# Shaping a minibinder against a yeast peroxiredoxin

The target is putative peroxiredoxin-A from the yeast Candida boidinii. Its site consists of an exposed helix, neighboring loops and part of the C-terminal helix.

Target sequence: APIKRGDRFPTTDDVYYIPPEGGEPGPLELSKFVKTKKFVVVSVPGAFTPPCTEQHLPGYIKNLPRILSKGVDFVLVISQNDPFVLKGWKKELGAADAKKLVFVSDPNLKLTKKLGSTIDLSAIGLGTRSGRLALIVNRSGIVEYAAIENGGEVDVSTAQKIIAKL

Starting minibinder, 71 residues: MSREEEFRELVYIISGYLFRGMDEEEEARLARRLGLSPEEFAELMRAAYALYYGDDEEFERAFRRFLRARQ

Here is the predicted structure of the unmutated complex.
């Protein structure tokens, strides 16, 4: 079942990112901040795809200071894509310097499966991916709000919808 | 509400106007509509950009300058 309000956010391993200073991909240790930090999660089917690039992520980038001003420590953007693809996509989005917008690779969908949000896009050559969602996770590691898309739409998981719940 | 919480609420409001391409006159009208001095408005803008770039030191400096301007 998809993750919902009141659920504990998973602290599984097997997610990766490239730190702002650059270098090689490394693990993101969820246990170091789940239960201590407040954060927003945005899960998307794929880097560089038109809906993610044109409809979904621009709002989070434009509204990043608004989100952070409401007491959010950082925003995680999660997809199956590898960390190098995500770094390139962050630059394409014009957000290379946005240190609190952190792009995180879930390459084996281990986290996505625990969130209950996989989507099969093999018919268009993308394989199994993360479905589109947005979450607010509080400083106790509990999901305060969950916006899960029905299919590939950008509707309930927008930055504006998340801000309304902060 | 602490002074920092109040500052963050104002930063939230000002952050809604980032990336709009406002000129000086438009910014001045916005500051007046919100009841902010030009100095207060400038520090809120600096704080909003500091949040975007993740520059915690600049955010703190903007907060302190804002408090001085508000006195």
């Amino acid at each position: 079942a998809p993750i919902k309000r009141g659920d504990r956010f998973p602290t599984t391993d097997d997610v990766y990112y490239i730190p702002p200073e650059g270098g090689e991909p490394g693990p993101l240790e969820l246990s170091k901040f789940v239960k201590t930090k407040k954060f927003v999660v945005v899960s998307v089917p794929g880097a560089f795809t038109p809906p993610c690039t044109e409809q979904h992520l621009p709002g989070y980038i434009k509204n990043l200071p608004r989100i952070l001003s409401k007491g959010v420590d950082f925003v995680l953007v999660i997809s199956q894509n590898d960390p190098f693809v995500l770094k390139g996509w962050k630059k394409e989005l014009g957000a290379a310097d946005a240190k609190k917008l952190v792009f995180v690779s879930d390459p084996n969908l281990k986290l996505t499966k625990k969130l209950g949000s996989t989507i099969d896009l093999s018919a268009i050559g993308l394989g199994t991916r993360s479905g589109r969602l947005a979450l607010i996770v509080n400083r106790s590691g509990i999901v305060e709000y969950a916006a899960i898309e029905n299919g590939g739409e950008v509707d309930v998981s927008t930055a504006q919808k998340i801000i309304a719940k902060l | 509400m602490s002074r920092e919480e109040e500052f963050r609420e104002l930063v939230y409001i000002i952050s809604g106007y980032l990336f709009r391409g406002m000129d000086e006159e438009e910014e001045a009208r916005l500051a007046r509509r919100l009841g902010l001095s030009p100095e207060e408005f400038a520090e809120l803008m600096r704080a909003a950009y500091a949040l975007y770039y993740g520059d915690d030191e600049e955010f703190e400096r903007a907060f302190r300058r804002f408090l001085r301007a508000r006195q």

All structures and binding outcomes here are computed predictions, and none has been measured in an experiment.

At the start, binder helix 1 lies along the target's Lys62, Pro65, Arg66, Ser69 and Lys70. Helix 3 also meets Pro65 and reaches the target loop bearing Asp97 and Ala98. Each step alters the parent sequence, meaning the best binder so far. Among the residues discussed, those numbered up to 56 are the binder's, and the rest are the target's.

## 1. p.Tyr12Phe and p.Phe19Met

What happens when helix 1 loses a hydroxyl and trades a ring for a flexible chain?

Prediction: The modelled interaction gets stronger, and both substitutions are kept. Phe12 gives up tyrosine's hydrogen bond to the target's Arg66 but still rests against Arg66, Lys70 and Ile163. Met19 retains the contact with Lys62 and adds Asn63, while the binder's Leu18 leaves Pro65. Methionine may adapt better to this surface, although either substitution could supply the gain.

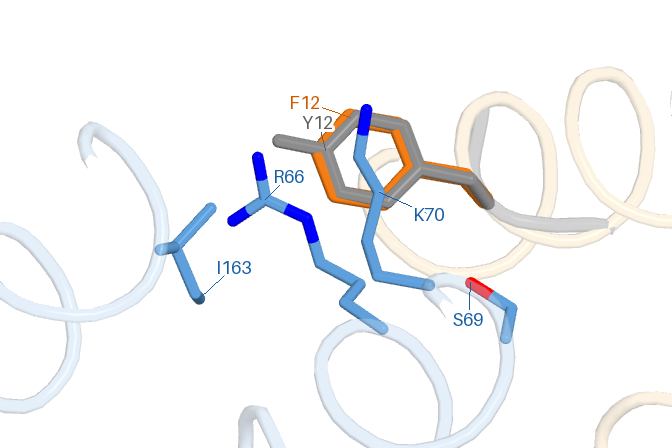
p.Tyr12Phe, with the old side chain in gray, the new one in orange, and target residues Arg66, Ser69, Lys70 and Ile163 in blue. Throughout, dashed lines are the polar contacts of just the one model drawn; the text goes by what most predictions agree on, which may be fewer bonds.

## 2. p.Met19His and p.Tyr52Leu

How does the binder fare with histidine in helix 1 and leucine in helix 3?

Prediction: The pair is strongly disfavored by the calculation and is dropped. In the parent sequence, Met19 touches the target's Lys62 and Asn63, while Tyr52 lies against Leu64, Pro65 and Ala98 and hydrogen-bonds to the Gly94 backbone. The variant cannot be placed reliably. Leucine lacks tyrosine's reach and hydroxyl, a plausible cause, but histidine may contribute.

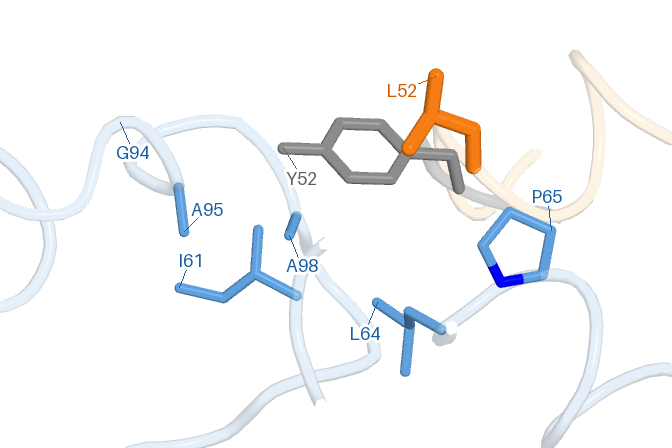
p.Tyr52Leu with target residues Ile61, Leu64, Pro65, Gly94, Ala95 and Ala98.

## 3. p.Ser2Thr and p.Glu25Gly

What follows from changing the N-terminal loop and helix 2?

Prediction: These substitutions are predicted to be harmless but bring no gain, so the parent sequence stays. Neither position has a lasting target contact before or after. Elsewhere, Ser15 loses touch with the target's Arg66, and Met19 with Asn63, at no evident cost.

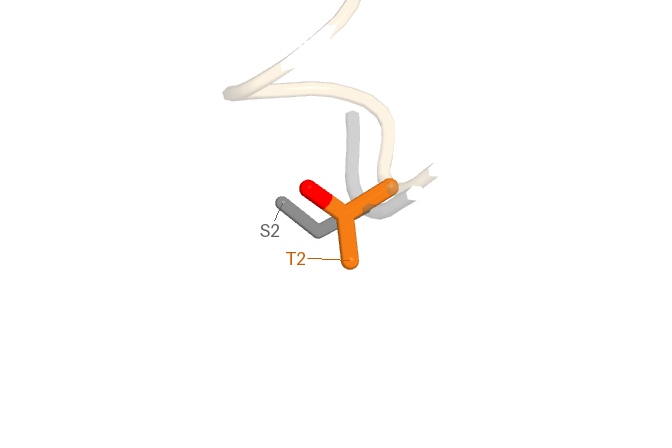
p.Ser2Thr, with no target residue near enough to draw.

## 4. p.Ser15Ala

Does removing this hydroxyl from helix 1 matter?

Prediction: It is predicted to be slightly helpful, and alanine is carried forward. Serine touches the target's Pro65 and Arg66, whereas alanine touches only Pro65. Its methyl group may suit the nonpolar proline ring, and alanine generally favors a helix more than serine does.

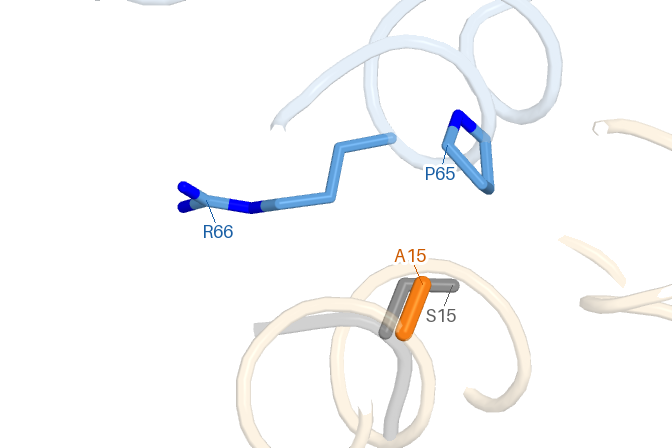
p.Ser15Ala with target residues Pro65 and Arg66.

## 5. p.Arg8Ile and p.Leu51Tyr

What is the effect of removing a charge from helix 1 and adding a ring to helix 3?

Prediction: The combination is predicted to impair binding severely and is discarded. Beforehand, Arg8 hydrogen-bonds to the backbone of the target's Leu68, and Leu51 nestles against Pro65, Leu68 and Ser69. Afterward, no dependable arrangement emerges. Isoleucine's side chain cannot make that bond, and tyrosine may crowd the patch.

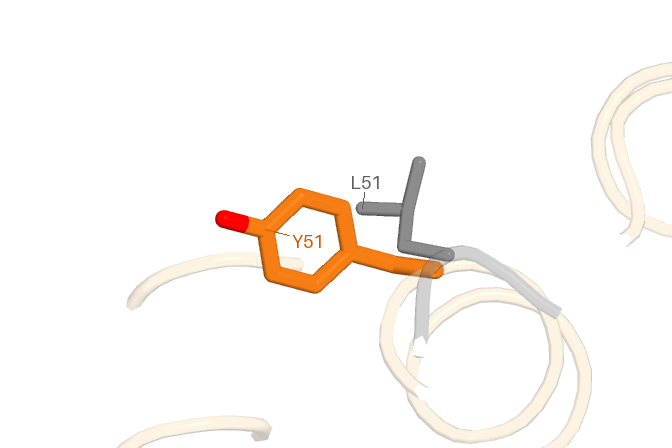
p.Leu51Tyr, with the old binder overlaid on the new pose and no target residue near enough to draw.

## 6. p.Gly16Glu

What does an acidic side chain do near the target's Arg66?

Prediction: The modelled interaction gets much weaker, so glycine stays. Gly16, in helix 1, only grazes Arg66. Glutamate might seem to offer a salt bridge, yet the binder's placement becomes uncertain. There may be too little room for a large side chain here.

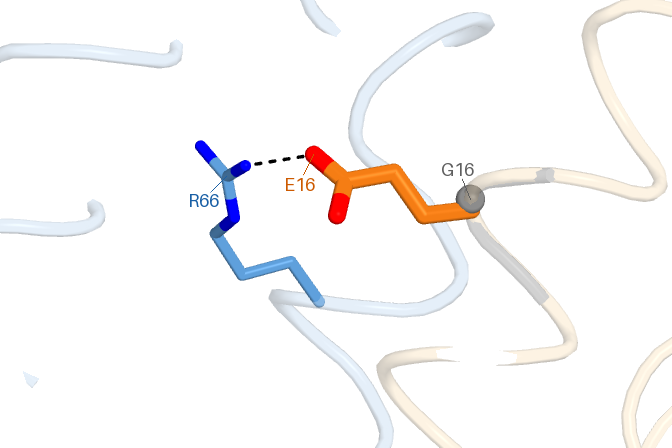
p.Gly16Glu with target residue Arg66, the old binder overlaid on the new pose.

## 7. p.Tyr17Pro and p.Glu25Gly

How do proline in helix 1 and glycine in helix 2 affect the design?

Prediction: The pair is favored by the calculation and joins the parent sequence. Neither position holds a steady target contact in either version, though Met19 gains one with the target's Pro65. Since p.Glu25Gly belongs to the neutral pair in step 3, proline may be adjusting helix 1, but it is not tested alone. Both residues usually destabilize helices, and the contacts do not fully explain the gain.

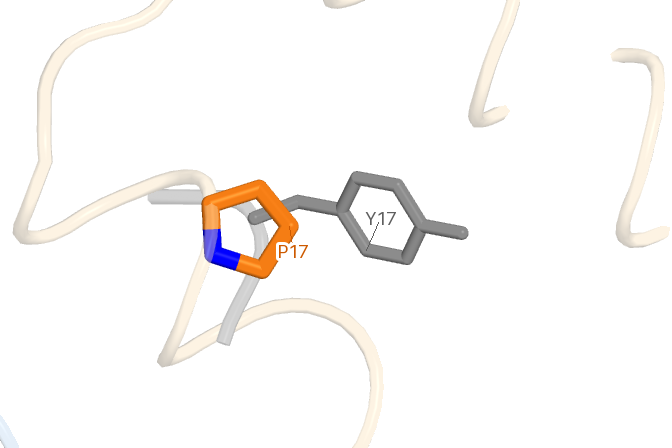
p.Tyr17Pro, with no target residue near enough to draw.

## 8. p.Phe12Tyr and p.Ala48Trp

What if position 12 regains its hydroxyl while helix 3 receives a tryptophan?

Prediction: This is predicted to be very harmful, and neither substitution is kept. The parent's Phe12 contacts the target's Arg66, Lys70 and Ile163, and Ala48 just brushes Pro65. The variant has no trustworthy bound position. Because the starting interface accommodates Tyr12, tryptophan's bulk is the likelier cause, though that remains an inference.

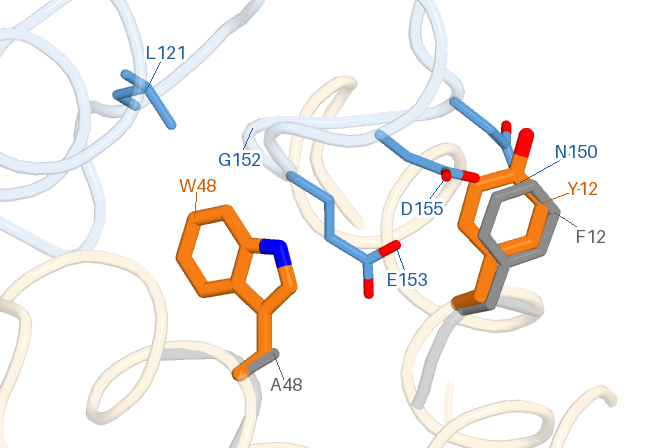
p.Phe12Tyr and p.Ala48Trp with target residues Leu121, Asn150, Gly152, Glu153 and Asp155, the old binder overlaid on the new pose.

## 9. p.Leu51Tyr

What does tyrosine at position 51 do by itself?

Prediction: It is strongly disfavored by the calculation, and leucine remains. Leucine's fit against the target's Pro65, Leu68 and Ser69 gives way to an uncertain placement. This substitution could therefore account for step 5 alone, perhaps because the long, rigid side chain does not fit.

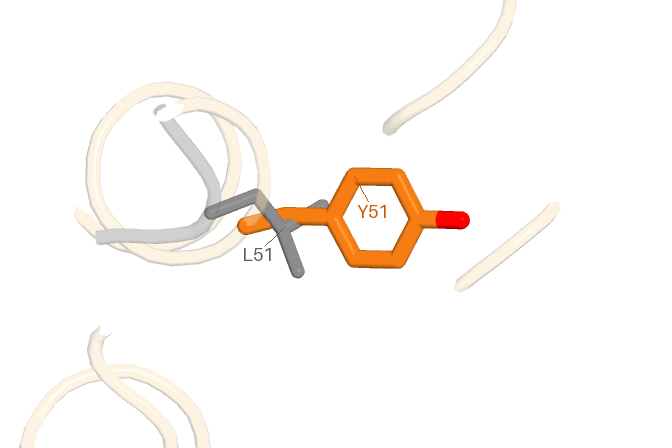
p.Leu51Tyr, with the old binder superposed on the new pose and no target residue within drawing range.

## 10. p.Gly16Ile and p.Tyr52Leu

How do branched, nonpolar side chains fare at these positions?

Prediction: Together they are predicted to impair binding greatly and are set aside. The parent's Gly16 skims the target's Arg66, while Tyr52 meets Leu64, Pro65, Ala98 and the Gly94 backbone. The variant's contacts cannot be read with confidence. Crowding at 16 would agree with step 6, and loss of the tyrosine with step 2, but the effects are not separated.

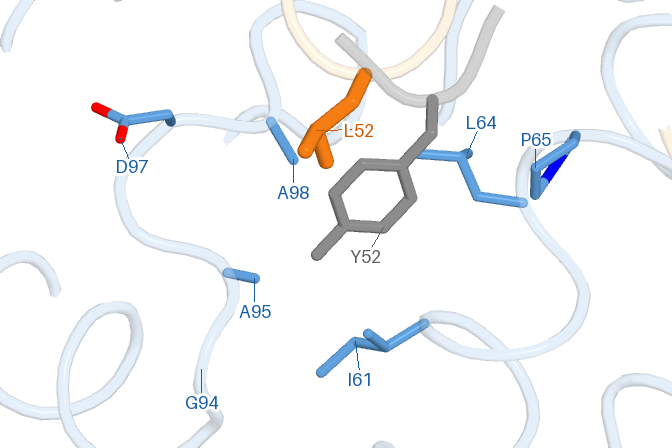
p.Tyr52Leu with target residues Ile61, Leu64, Pro65, Gly94, Ala95, Asp97 and Ala98.

## 11. p.Arg20Glu and p.Ala48Val

What comes of reversing a charge in helix 1 and enlarging position 48?

Prediction: The pair is predicted to improve binding and is adopted. Arg20 has no lasting target contact, whereas Glu20 lies against the target's Lys62 and forms a salt bridge with it. Val48 settles onto Pro65, which alanine hardly reaches. Arg8 also gains a hydrogen bond to the Ser69 backbone, and Ala15 a contact with Arg66. Complementary charge and a snugger fit may both contribute.

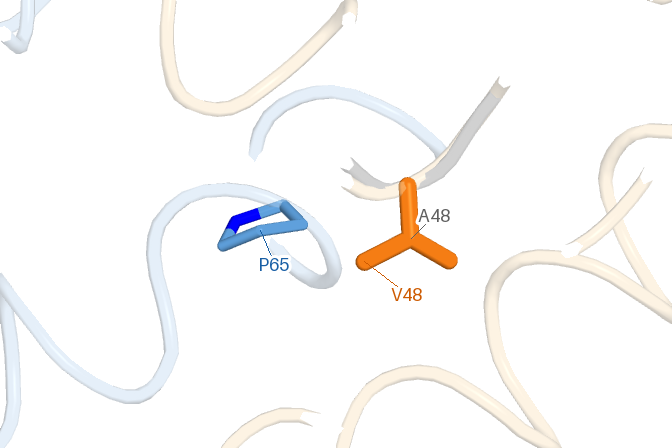
p.Ala48Val with target residue Pro65.

## 12. p.Arg8Gln and p.Phe12Tyr

What happens with two neutral hydrogen-bonding side chains in helix 1?

Prediction: The modelled interaction gets far weaker, leaving the parent sequence unchanged. Gln8 loses arginine's bond to the backbone of the target's Ser69 and scarcely reaches that residue. Tyr12 keeps the ring's contacts and bonds to Arg66, and Ala15 gains Pro65, yet these additions do not compensate. Glutamine may be too short, or the hydroxyl may cost more to strip of water than its bond repays.

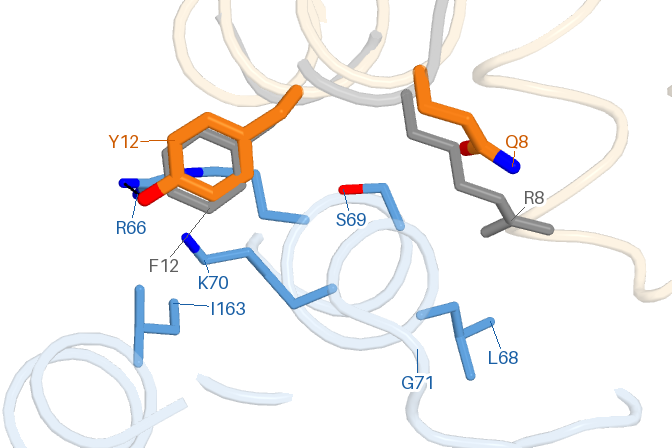
p.Phe12Tyr and p.Arg8Gln with target residues Arg66, Leu68, Ser69, Lys70, Gly71 and Ile163.

## 13. p.Met19Val

How does a shorter, branched side chain compare with methionine?

Prediction: Valine is predicted to be harmful, so methionine is retained. Met19 spans the target's Lys62 and Pro65, while Val19 reaches only Lys62. Arg8 also loses its bond to the Ser69 backbone. Methionine's length and flexibility probably help seat helix 1.

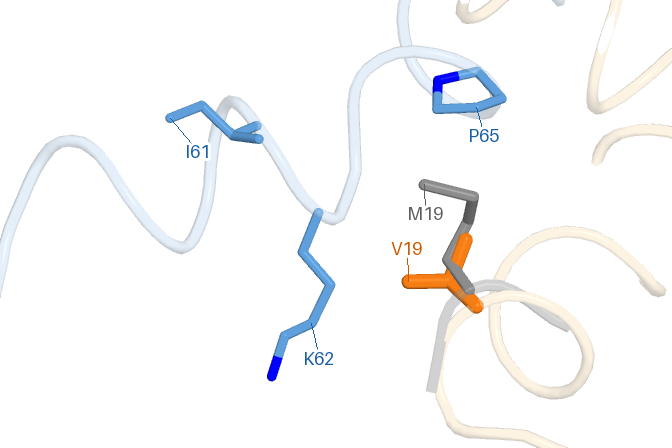
p.Met19Val with target residues Ile61, Lys62 and Pro65.

## 14. p.Arg8Ile and p.Leu51Met

What results when isoleucine at 8 accompanies methionine at 51?

Prediction: The pair is heavily disfavored by the calculation and is not kept. The parent's Arg8 bonds to the target's Ser69 backbone, and Leu51 covers Pro65, Leu68 and Ser69, but the variant has no reliable placement. Losing arginine's bond, leucine's shape or both could be responsible.

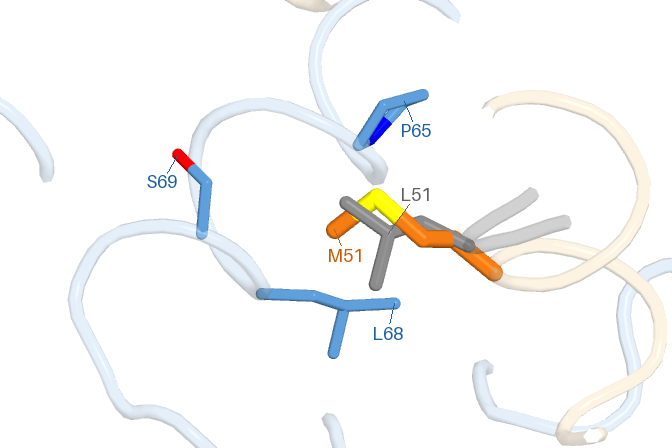
p.Leu51Met with target residues Pro65, Leu68 and Ser69.

## The resulting design

The best design comes from step 11 and is predicted to bind far better than the start, with a confidently modelled interface. It carries p.Tyr12Phe, p.Ser15Ala, p.Tyr17Pro, p.Phe19Met, p.Arg20Glu, p.Glu25Gly and p.Ala48Val.

Final sequence: MSREEEFRELVFIIAGPLMEGMDEGEEARLARRLGLSPEEFAELMRAVYALYYGDDEEFERAFRRFLRARQ

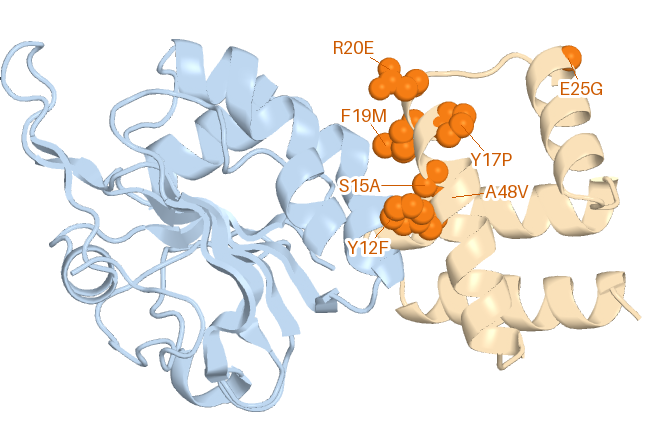
The final complex, with the target in pale blue, the binder in pale orange and side chains that differ from the start as orange spheres.

## What this target wants

The predictions favor well-fitted, largely nonpolar side chains around the target's Pro65: flexible Met19, compact Val48, branched Leu51 and aromatic Tyr52, whose hydroxyl can reach the Gly94 backbone. Along helix 1, they favor phenylalanine at 12 against Arg66, Lys70 and Ile163, and small residues at 15 and 16.

Polar contacts border this patch, with the binder's Arg8 bonding to the Ser69 backbone and Glu20 pairing with Lys62. Tyr53 against Asp97 and the salt bridge from Asp56 to Lys100 persist from the start but are untested.

The clearest things to avoid are glutamate at 16, tyrosine at 51 and, less severely, valine at 19, each disfavored alone. Paired substitutions also argue, less directly, against replacing Arg8 or Tyr52, restoring Tyr12, or placing tryptophan at 48.